# Reviewing a nanobody against a RepA-like replication initiator

The starting design was a 125-residue nanobody (VHH) with no reliably predicted position on its target, a RepA-like replication initiator from Caudoviricetes. All structures and binding outcomes here were computed, and none was measured in an assay.

Target sequence: MRTFGKIKLSAQRDTDWRQLSHTAQWLYWVLIGSEKLTACGAMDYKPKHLAALSPTMTVDGVEGAIDELREHHFVVLDDETDELLLRSFVRNDDVVLNRNMMVAVVKAGRKLASLRLIGVLAFELLRLRGEFPQAGIWEHPEMIDMLRRATPVDVRQSELQSDDGGALVSVGAWSNDTENPY

Starting nanobody: QVQLQESGGGLVQAGGSLRLSCAASGHTDRILITGWFRQAPGKEREFVGAIRKYRGTTSYADSVKDRFTISRDNAKNTVYLEMNNLKPEDTAVYYCAADLKASGSYYDPSVYDYWGQGTQVTVSS

Here is the predicted structure of the unmutated complex.
């Protein structure tokens, strides 16, 4: 059972983070500190439960905060399964070189009902593989299977595409990840 | 930057119906909430209803609940306010507004970043 969450000290200097309202920032820390958060950074989205964590918070306030987190790509929410994923969780916990912790990440990811969230997780894991190719987890059978079966989803690019036909919005620099995910 | 243009206002008899349109242009993908407000002469701007980007959830002021419906057409970047069973008390200038922050106070006009020019709705008794 997870008993604490880690917060990077540099988070408060992130330009995308600083554009969030205090309510959205509060909600992100609540999610990071939730004992329901799995090893891959996922949990069920239950806005009534989240609102109940503060006497001044409302369901409408939580809905507004989660919309901000979605807009800035801190959270991905599958509206059909009501599952959310903290997009960068696996990258920000510095666990890639710990095989046992990464096995827990894979097992949690495989339990997701949302194919979209599995795709988002897979995209972030592929980026980690490019950065830490020598990590033992990449040879683990369950990781290989998950990455082969998933359709990776880059939420920053998919969120920028228009339904207006013909023209694609170009990918720009992102506030907390300016490197090409290659 | 977002531009909003209301249309569809006019004169209608009590009990009648009217549909207002709010056409958005510019960075419309950044709009998280579209709100409808109204202002009668000598009164403060009053919340009517709102629709959220991600879930399409609508909220309404109690005075218009069950008579007004908000919907949208994403292909046209347009939000609609369908007003039924109109009363003389509904007479006002109707405004649409865009909130790009979604901070939770959608009924407060001060949180909306962009506004249309308004369209007059007049309900004769």

Numbering is sequential along each chain. Each trial mutated the parent sequence, meaning the best design up to that point.

## Trial 1: A to S at position 102, G to A at position 104

These CDR3 mutations added a hydroxyl and a methyl group at positions with no established contacts. The predicted outcome was a gain of affinity, and the variant became the parent sequence. Binder S102 rested against target G64, while A104 grazed target G61. Helical glycines leave a shallow surface, which may have suited small side chains.

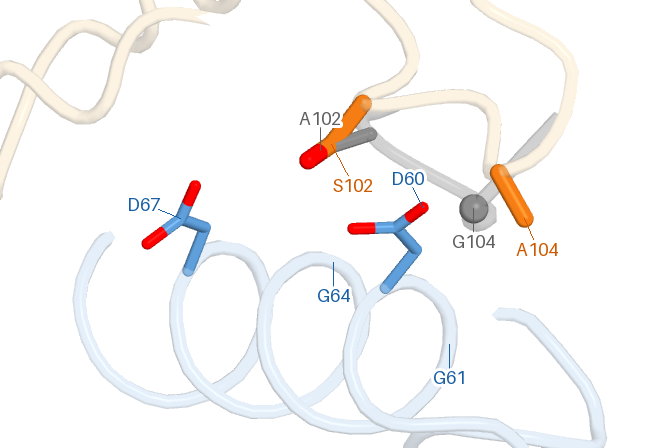
A to S at 102 and G to A at 104 near target G61 and G64, with old side chains gray, new ones orange and target residues blue. Dashes in these pictures mark polar contacts in a single prediction; the text follows the consensus of the predictions, so the two can differ.

## Trial 2: L to D at position 32, S to A at position 102, Y to F at position 106

Binder L32, in CDR1, had brushed target E71, S102 had lain against target G64, and Y106 had packed and hydrogen-bonded with target D60. The variant's predicted affinity came out far behind the parent sequence's. No dependable pose remained, possibly because D32 brought negative charge near target E71.

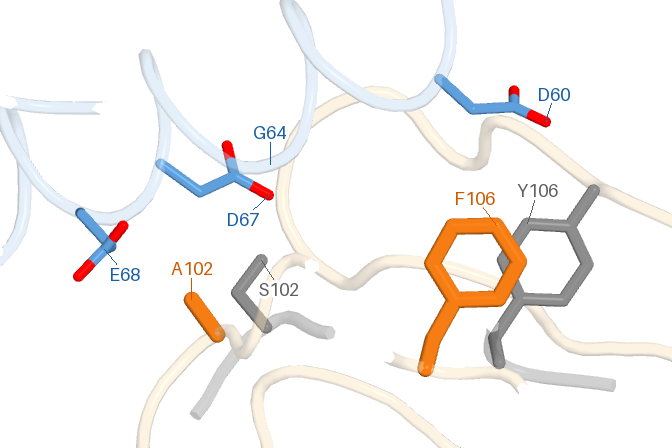
S to A at 102 and Y to F at 106, with target D60 and G64.

## Trial 3: S to D at position 105, Y to F at position 106

Binder S105 had no lasting contact, while Y106 had hydrogen-bonded to target D60. Under these mutations, predicted affinity moved upward, and both were carried forward. Binder F106 still leaned on target D60 without the hydrogen bond, D105 found no steady partner, and S102 gained a hydrogen bond to the backbone of target G64. The tyrosine hydroxyl therefore appeared dispensable.

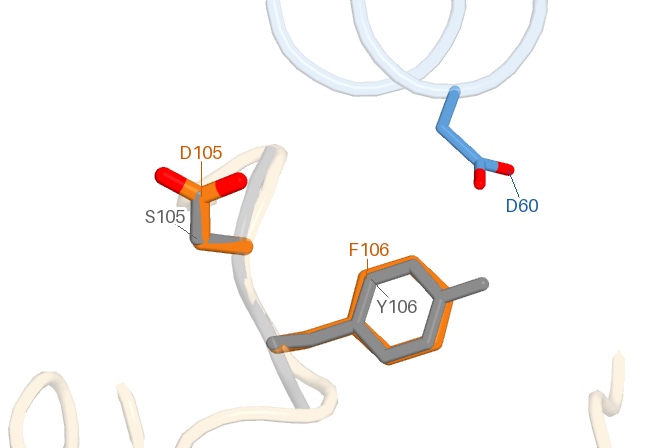
S to D at 105 and Y to F at 106, with target D60.

## Trial 4: Y to F at position 54, R to Y at position 55, F to Y at position 106

In CDR2, Y54 had lain across target D67 and R70 and hydrogen-bonded to E71. Binder R55 had met target Y45 and formed salt bridges with D79 and D82, while F106 had covered target D60. Relative to the parent sequence, the mutations greatly weakened the predicted association. The binder had no settled placement, plausibly for want of the hydroxyl at 54 and the charge at 55.

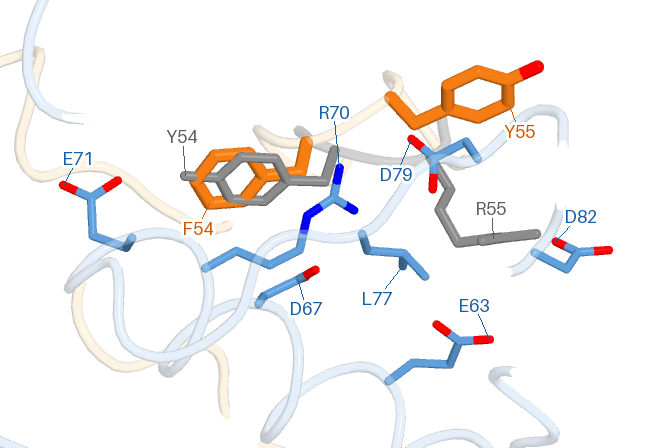
Y to F at 54 and R to Y at 55, with target E71, D79 and D82.

## Trial 5: Y to E at position 54, S to D at position 102, F to E at position 106

Binder Y54 had engaged target D67, R70 and E71, with S102 on target G64 and F106 on target D60. The prediction was a large loss of affinity. No credible pose emerged, probably because the acidic target helix repelled the added carboxylates.

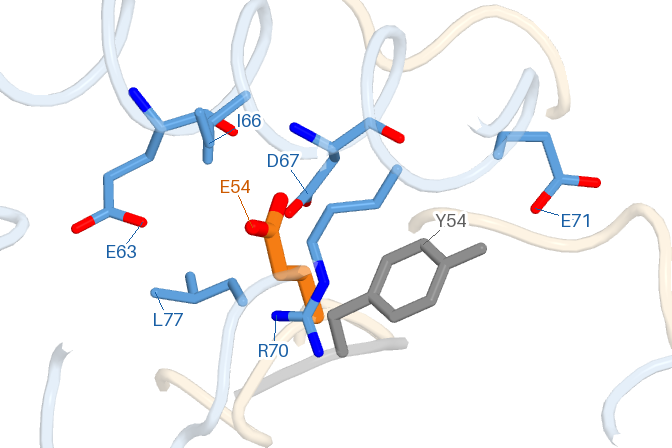
Y to E at 54, laid onto the parent sequence's pose near target D67, R70 and E71.

## Trial 6: L to K at position 32, L to Q at position 100

Binder L32 had rested on target E71, and L100 had no consistent partner. Set against the parent sequence, the variant came out far behind in computed affinity. Its placement was uncertain, and the contacts did not explain the loss.

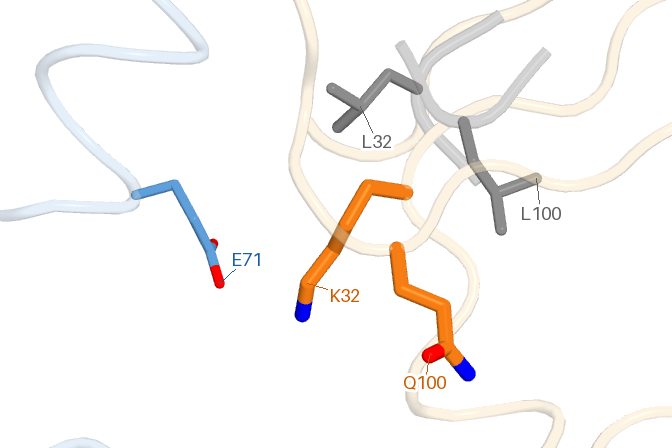
L to K at 32 and L to Q at 100, with target E71.

## Trial 7: S to A at position 102, A to P at position 104

Binder S102 had hydrogen-bonded to the backbone of target G64, and A104 had skimmed target D60 and G61. Modelled affinity moved sharply downward. Binder A102 still sat on target G64 but lacked the hydrogen bond, and P104 only grazed target G61. The missing hydroxyl, proline's constraint on the loop, or both may have been responsible.

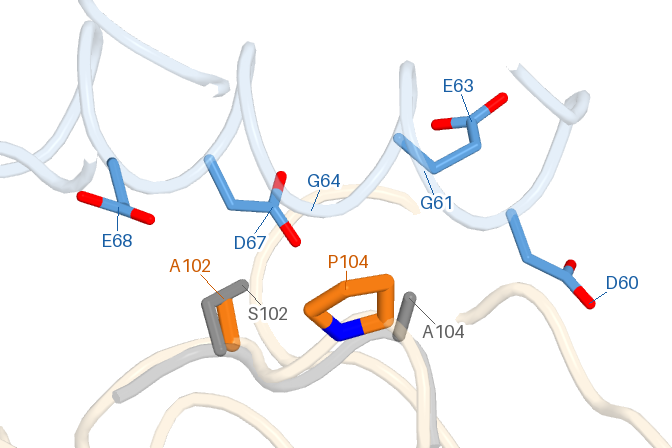
S to A at 102 and A to P at 104, with target D60, G61 and G64.

## Trial 8: L to V at position 32, F to Y at position 106

Binder L32 had contacted target E71, and F106 had contacted target D60. The mutations greatly weakened the modelled association. These modest chemical changes left no reliable pose, so the cause stayed unclear.

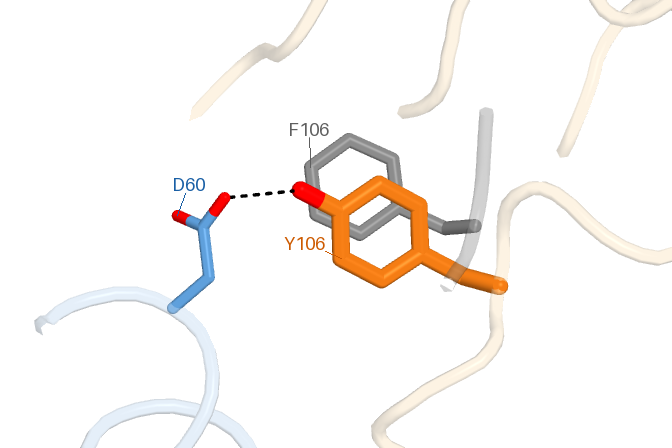
F to Y at 106, with target D60.

## Trial 9: R to Y at positions 52 and 55

Binder R52 had hydrogen-bonded to the backbone of target D60, lain against E63 and formed a salt bridge with D67. Binder R55 had paired with target D79 and D82. A large loss of affinity was predicted. The variant found no settled position, likely because neutral rings could not replace arginine's attraction to carboxylates.

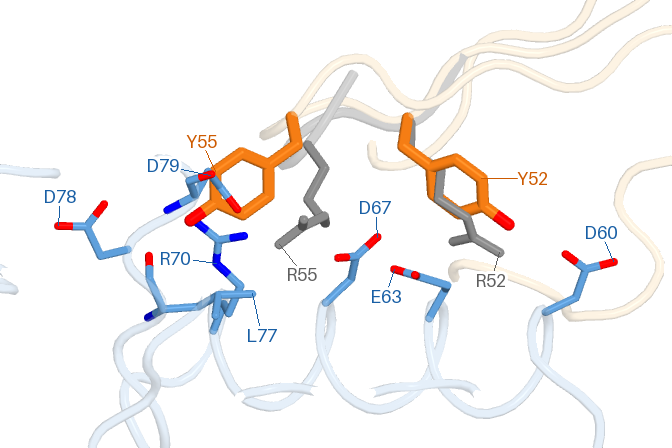
R to Y at 52 and 55, laid onto the parent sequence's pose near target D60, D67 and D79.

## Trial 10: R to H at position 55, S to H at position 102

Binder R55 had bridged target D79 and D82, and S102 had fitted against target G64. Expected affinity came out far behind that of the parent sequence, and the pose became uncertain. Histidine, mostly uncharged, was probably a poor partner for the aspartates and may have been too bulky at 102.

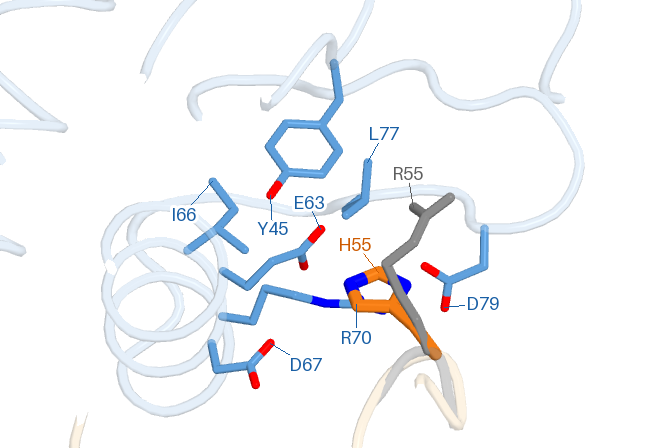
R to H at 55, laid onto the parent sequence's pose near target Y45 and D79.

## Trial 11: L to K at position 32, D to A at position 99, K to R at position 101

Binder L32 had leaned on target E71, D99 had no steady contact, and K101 had brushed target E68. Predicted affinity moved sharply upward, and this variant became the parent sequence.

Binder K32 lay against target E71, A99 still had no steady partner, and R101 grazed target Q19 and E71. The pose shifted: binder R55 gained a salt bridge with target E63, and binder S59 packed and hydrogen-bonded with target D60. Salt bridges from binder R52 to target D67 and from binder K53 to target E71 disappeared, as did the hydrogen bond from S102 to target G64.

A more positive binder plausibly suited this acidic surface. However, K32 had also appeared in the unfavorable trial 6, so it could not be credited alone.

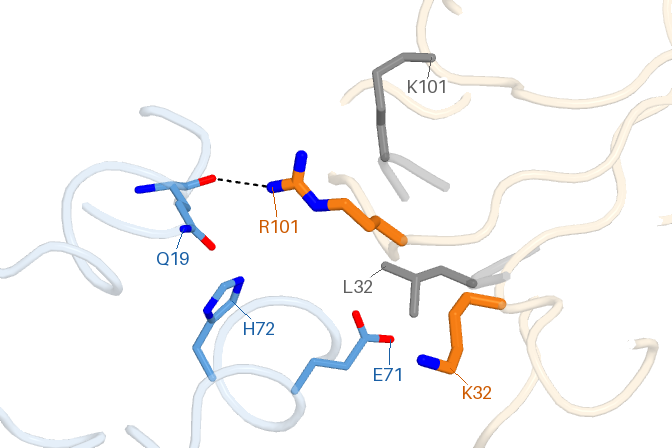
L to K at 32 and K to R at 101, with target Q19, E71 and H72.

## Trial 12: R to K at position 52, T to P at position 57, R to H at position 101

Binder R52 had engaged target E63 and the D60 backbone. Binder T57 had lightly touched target E63, as R101 had target Q19 and E71. The mutations greatly weakened the computed association.

Binder K52 only skimmed target E63 and D67, P57 pressed on target E63, and H101 brushed target E71. Although A104 gained contact with target G64, Y54 lost its hydrogen bond to target E71 and R55 its salt bridge with target E63. The added packing apparently could not offset the lost polar contacts.

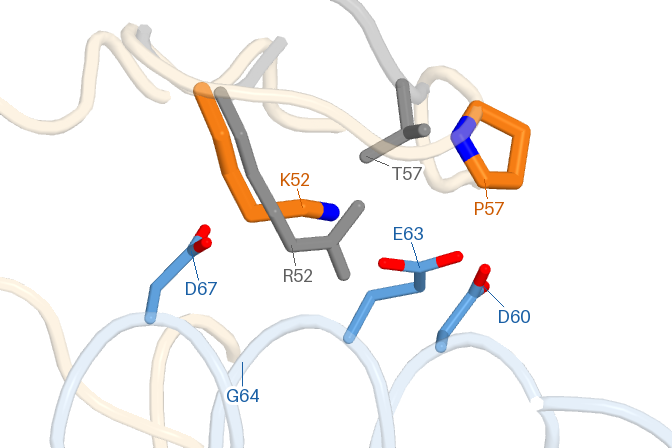
R to K at 52 and T to P at 57, with target D60, E63 and D67.

## Trial 13: Y to K at position 54, A to V at position 104

Binder Y54 had covered target D67, R70 and E71. Binder A104 had nestled against target T23 and A65, its backbone hydrogen-bonding to E68. The predicted outcome was a large loss of affinity, with no dependable pose. Lysine may have been unable to reproduce the ring's packing, and branched valine may have crowded the alanine's niche.

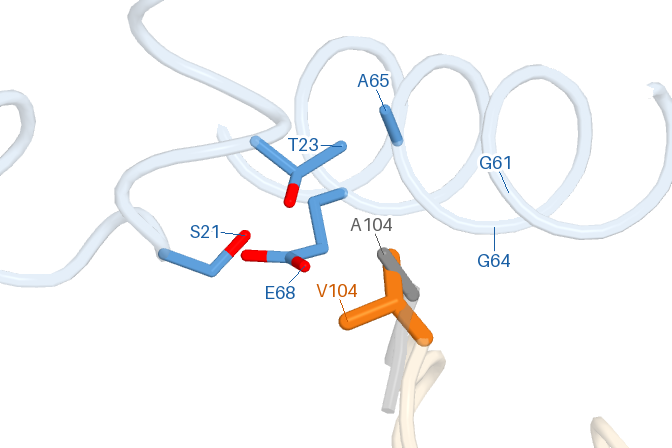
A to V at 104, with target T23, A65 and E68.

## Trial 14: Y to V at position 54, R to K at position 55, R to T at position 101

Binder Y54 had hydrogen-bonded to target E71, R55 had paired with target E63, D79 and D82, and R101 had grazed target Q19 and E71. Modelled affinity came out far behind the parent sequence's. The binder could not be placed reliably, perhaps because valine lacked tyrosine's reach and lysine lacked arginine's broad hydrogen-bonding tip.

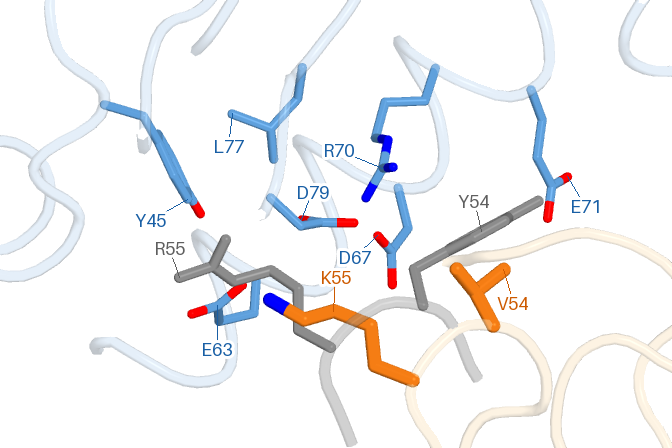
Y to V at 54 and R to K at 55, with target E63, E71 and D79.

## Trial 15: K to L at position 32, T to S at position 57, F to G at position 106

Binder K32 had rested on target E71 and F106 on target D60, while T57 had skimmed target E63. Expected affinity moved downward. Binder L32 and S57 kept similar contacts, but G106 made none steadily. Binder R52 gained packing with target D60 and G64 and a salt bridge to D60. Meanwhile, binder S59 lost its packing with target D60, and S102 lost its packing with target D67 and its backbone hydrogen bond to E71. Removing the ring or the charge may have loosened the fit.

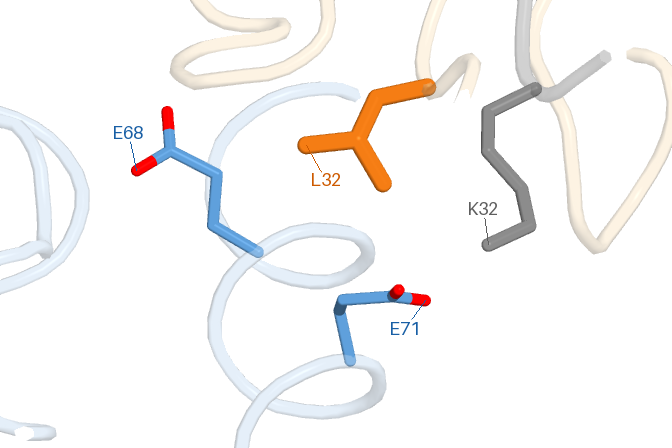
K to L at 32, with target E68 and E71.

## Trial 16: Y to Q at position 54, R to K at position 55, D to G at position 105

Binder Y54 had spanned target D67, R70 and E71, R55 had engaged target Y45, E63, D79 and D82, and D105 had brushed target S21. The mutations greatly weakened the predicted association. Binder Q54 retained only target D67, K55 retained only target D79, and G105 had no lasting contact. Binder R52 also lost its hold on target D60 and E63. Positive charge alone at 55 seemed insufficient to preserve this network.

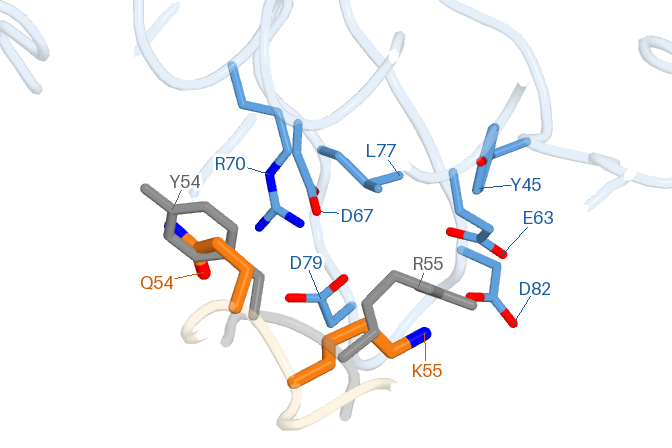
Y to Q at 54 and R to K at 55, with target E63, D67, D79 and D82.

## Trial 17: S to A at position 102, F to Y at position 106

Binder S102 had lain on target D67 and hydrogen-bonded to E71 through both backbone and side chain, while F106 had covered target D60. The predicted outcome was a loss of affinity. Binder A102 kept the backbone bond and met target D67 and E68, Y106 stayed on target D60, and A104 gained contact with target G64. However, target E71 lost the serine's side-chain bond and its contacts with binder K32 and Y54, suggesting that the serine hydroxyl had helped organize this region.

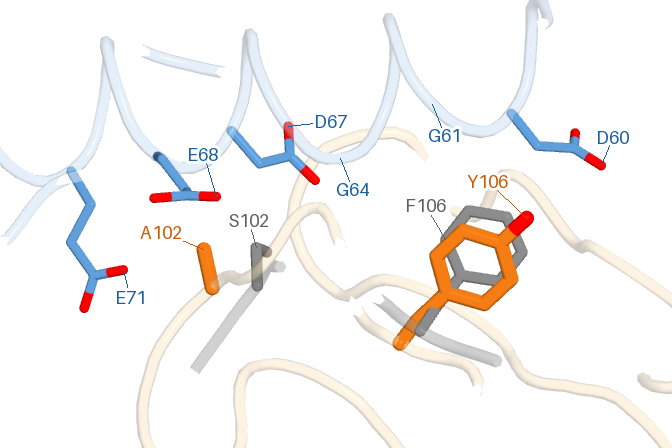
S to A at 102 and F to Y at 106, with target D60, D67, E68 and E71.

## The final design and what the target favors

The best design came from trial 11, and its predicted binding was far better than the start's. It carried S102 and A104 from trial 1, D105 and F106 from trial 3, and K32, A99 and R101 from trial 11.

Final sequence: QVQLQESGGGLVQAGGSLRLSCAASGHTDRIKITGWFRQAPGKEREFVGAIRKYRGTTSYADSVKDRFTISRDNAKNTVYLEMNNLKPEDTAVYYCAAALRSSADFYDPSVYDYWGQGTQVTVSS

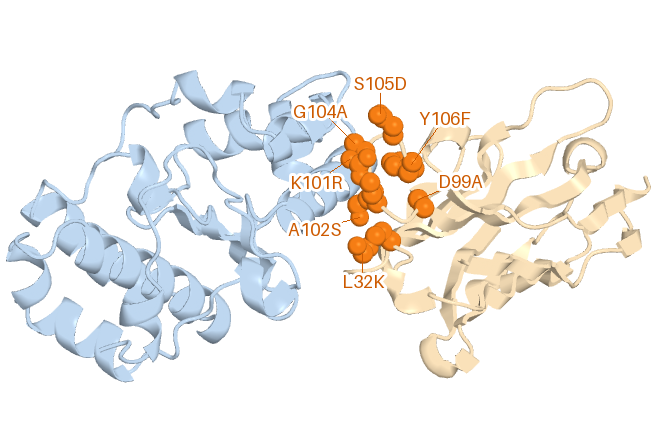
The final complex, with the target pale blue, the binder pale orange and side chains that differ from the start as orange spheres.

The predictions favor positive charge and hydrogen-bond donors facing the target's acidic helix and nearby aspartates. In CDR2, they favor R52 against target D60 and E63, Y54 across target D67, R70 and E71, R55 among target Y45, E63, D79 and D82, and S59 at target D60. In CDR3, they favor a small hydroxyl side chain at 102 for target E71, alanine at 104 against target T23 and A65, and phenylalanine at 106 over target D60. Binder K32, beside target E71, is favored together with A99 and R101.

The predictions argue against acidic residues at binder positions 32, 54, 102 and 106, proline or valine at 104, and replacing R52, Y54 or R55, even conservatively. Every trial combined mutations, so these preferences for individual positions remain inferences.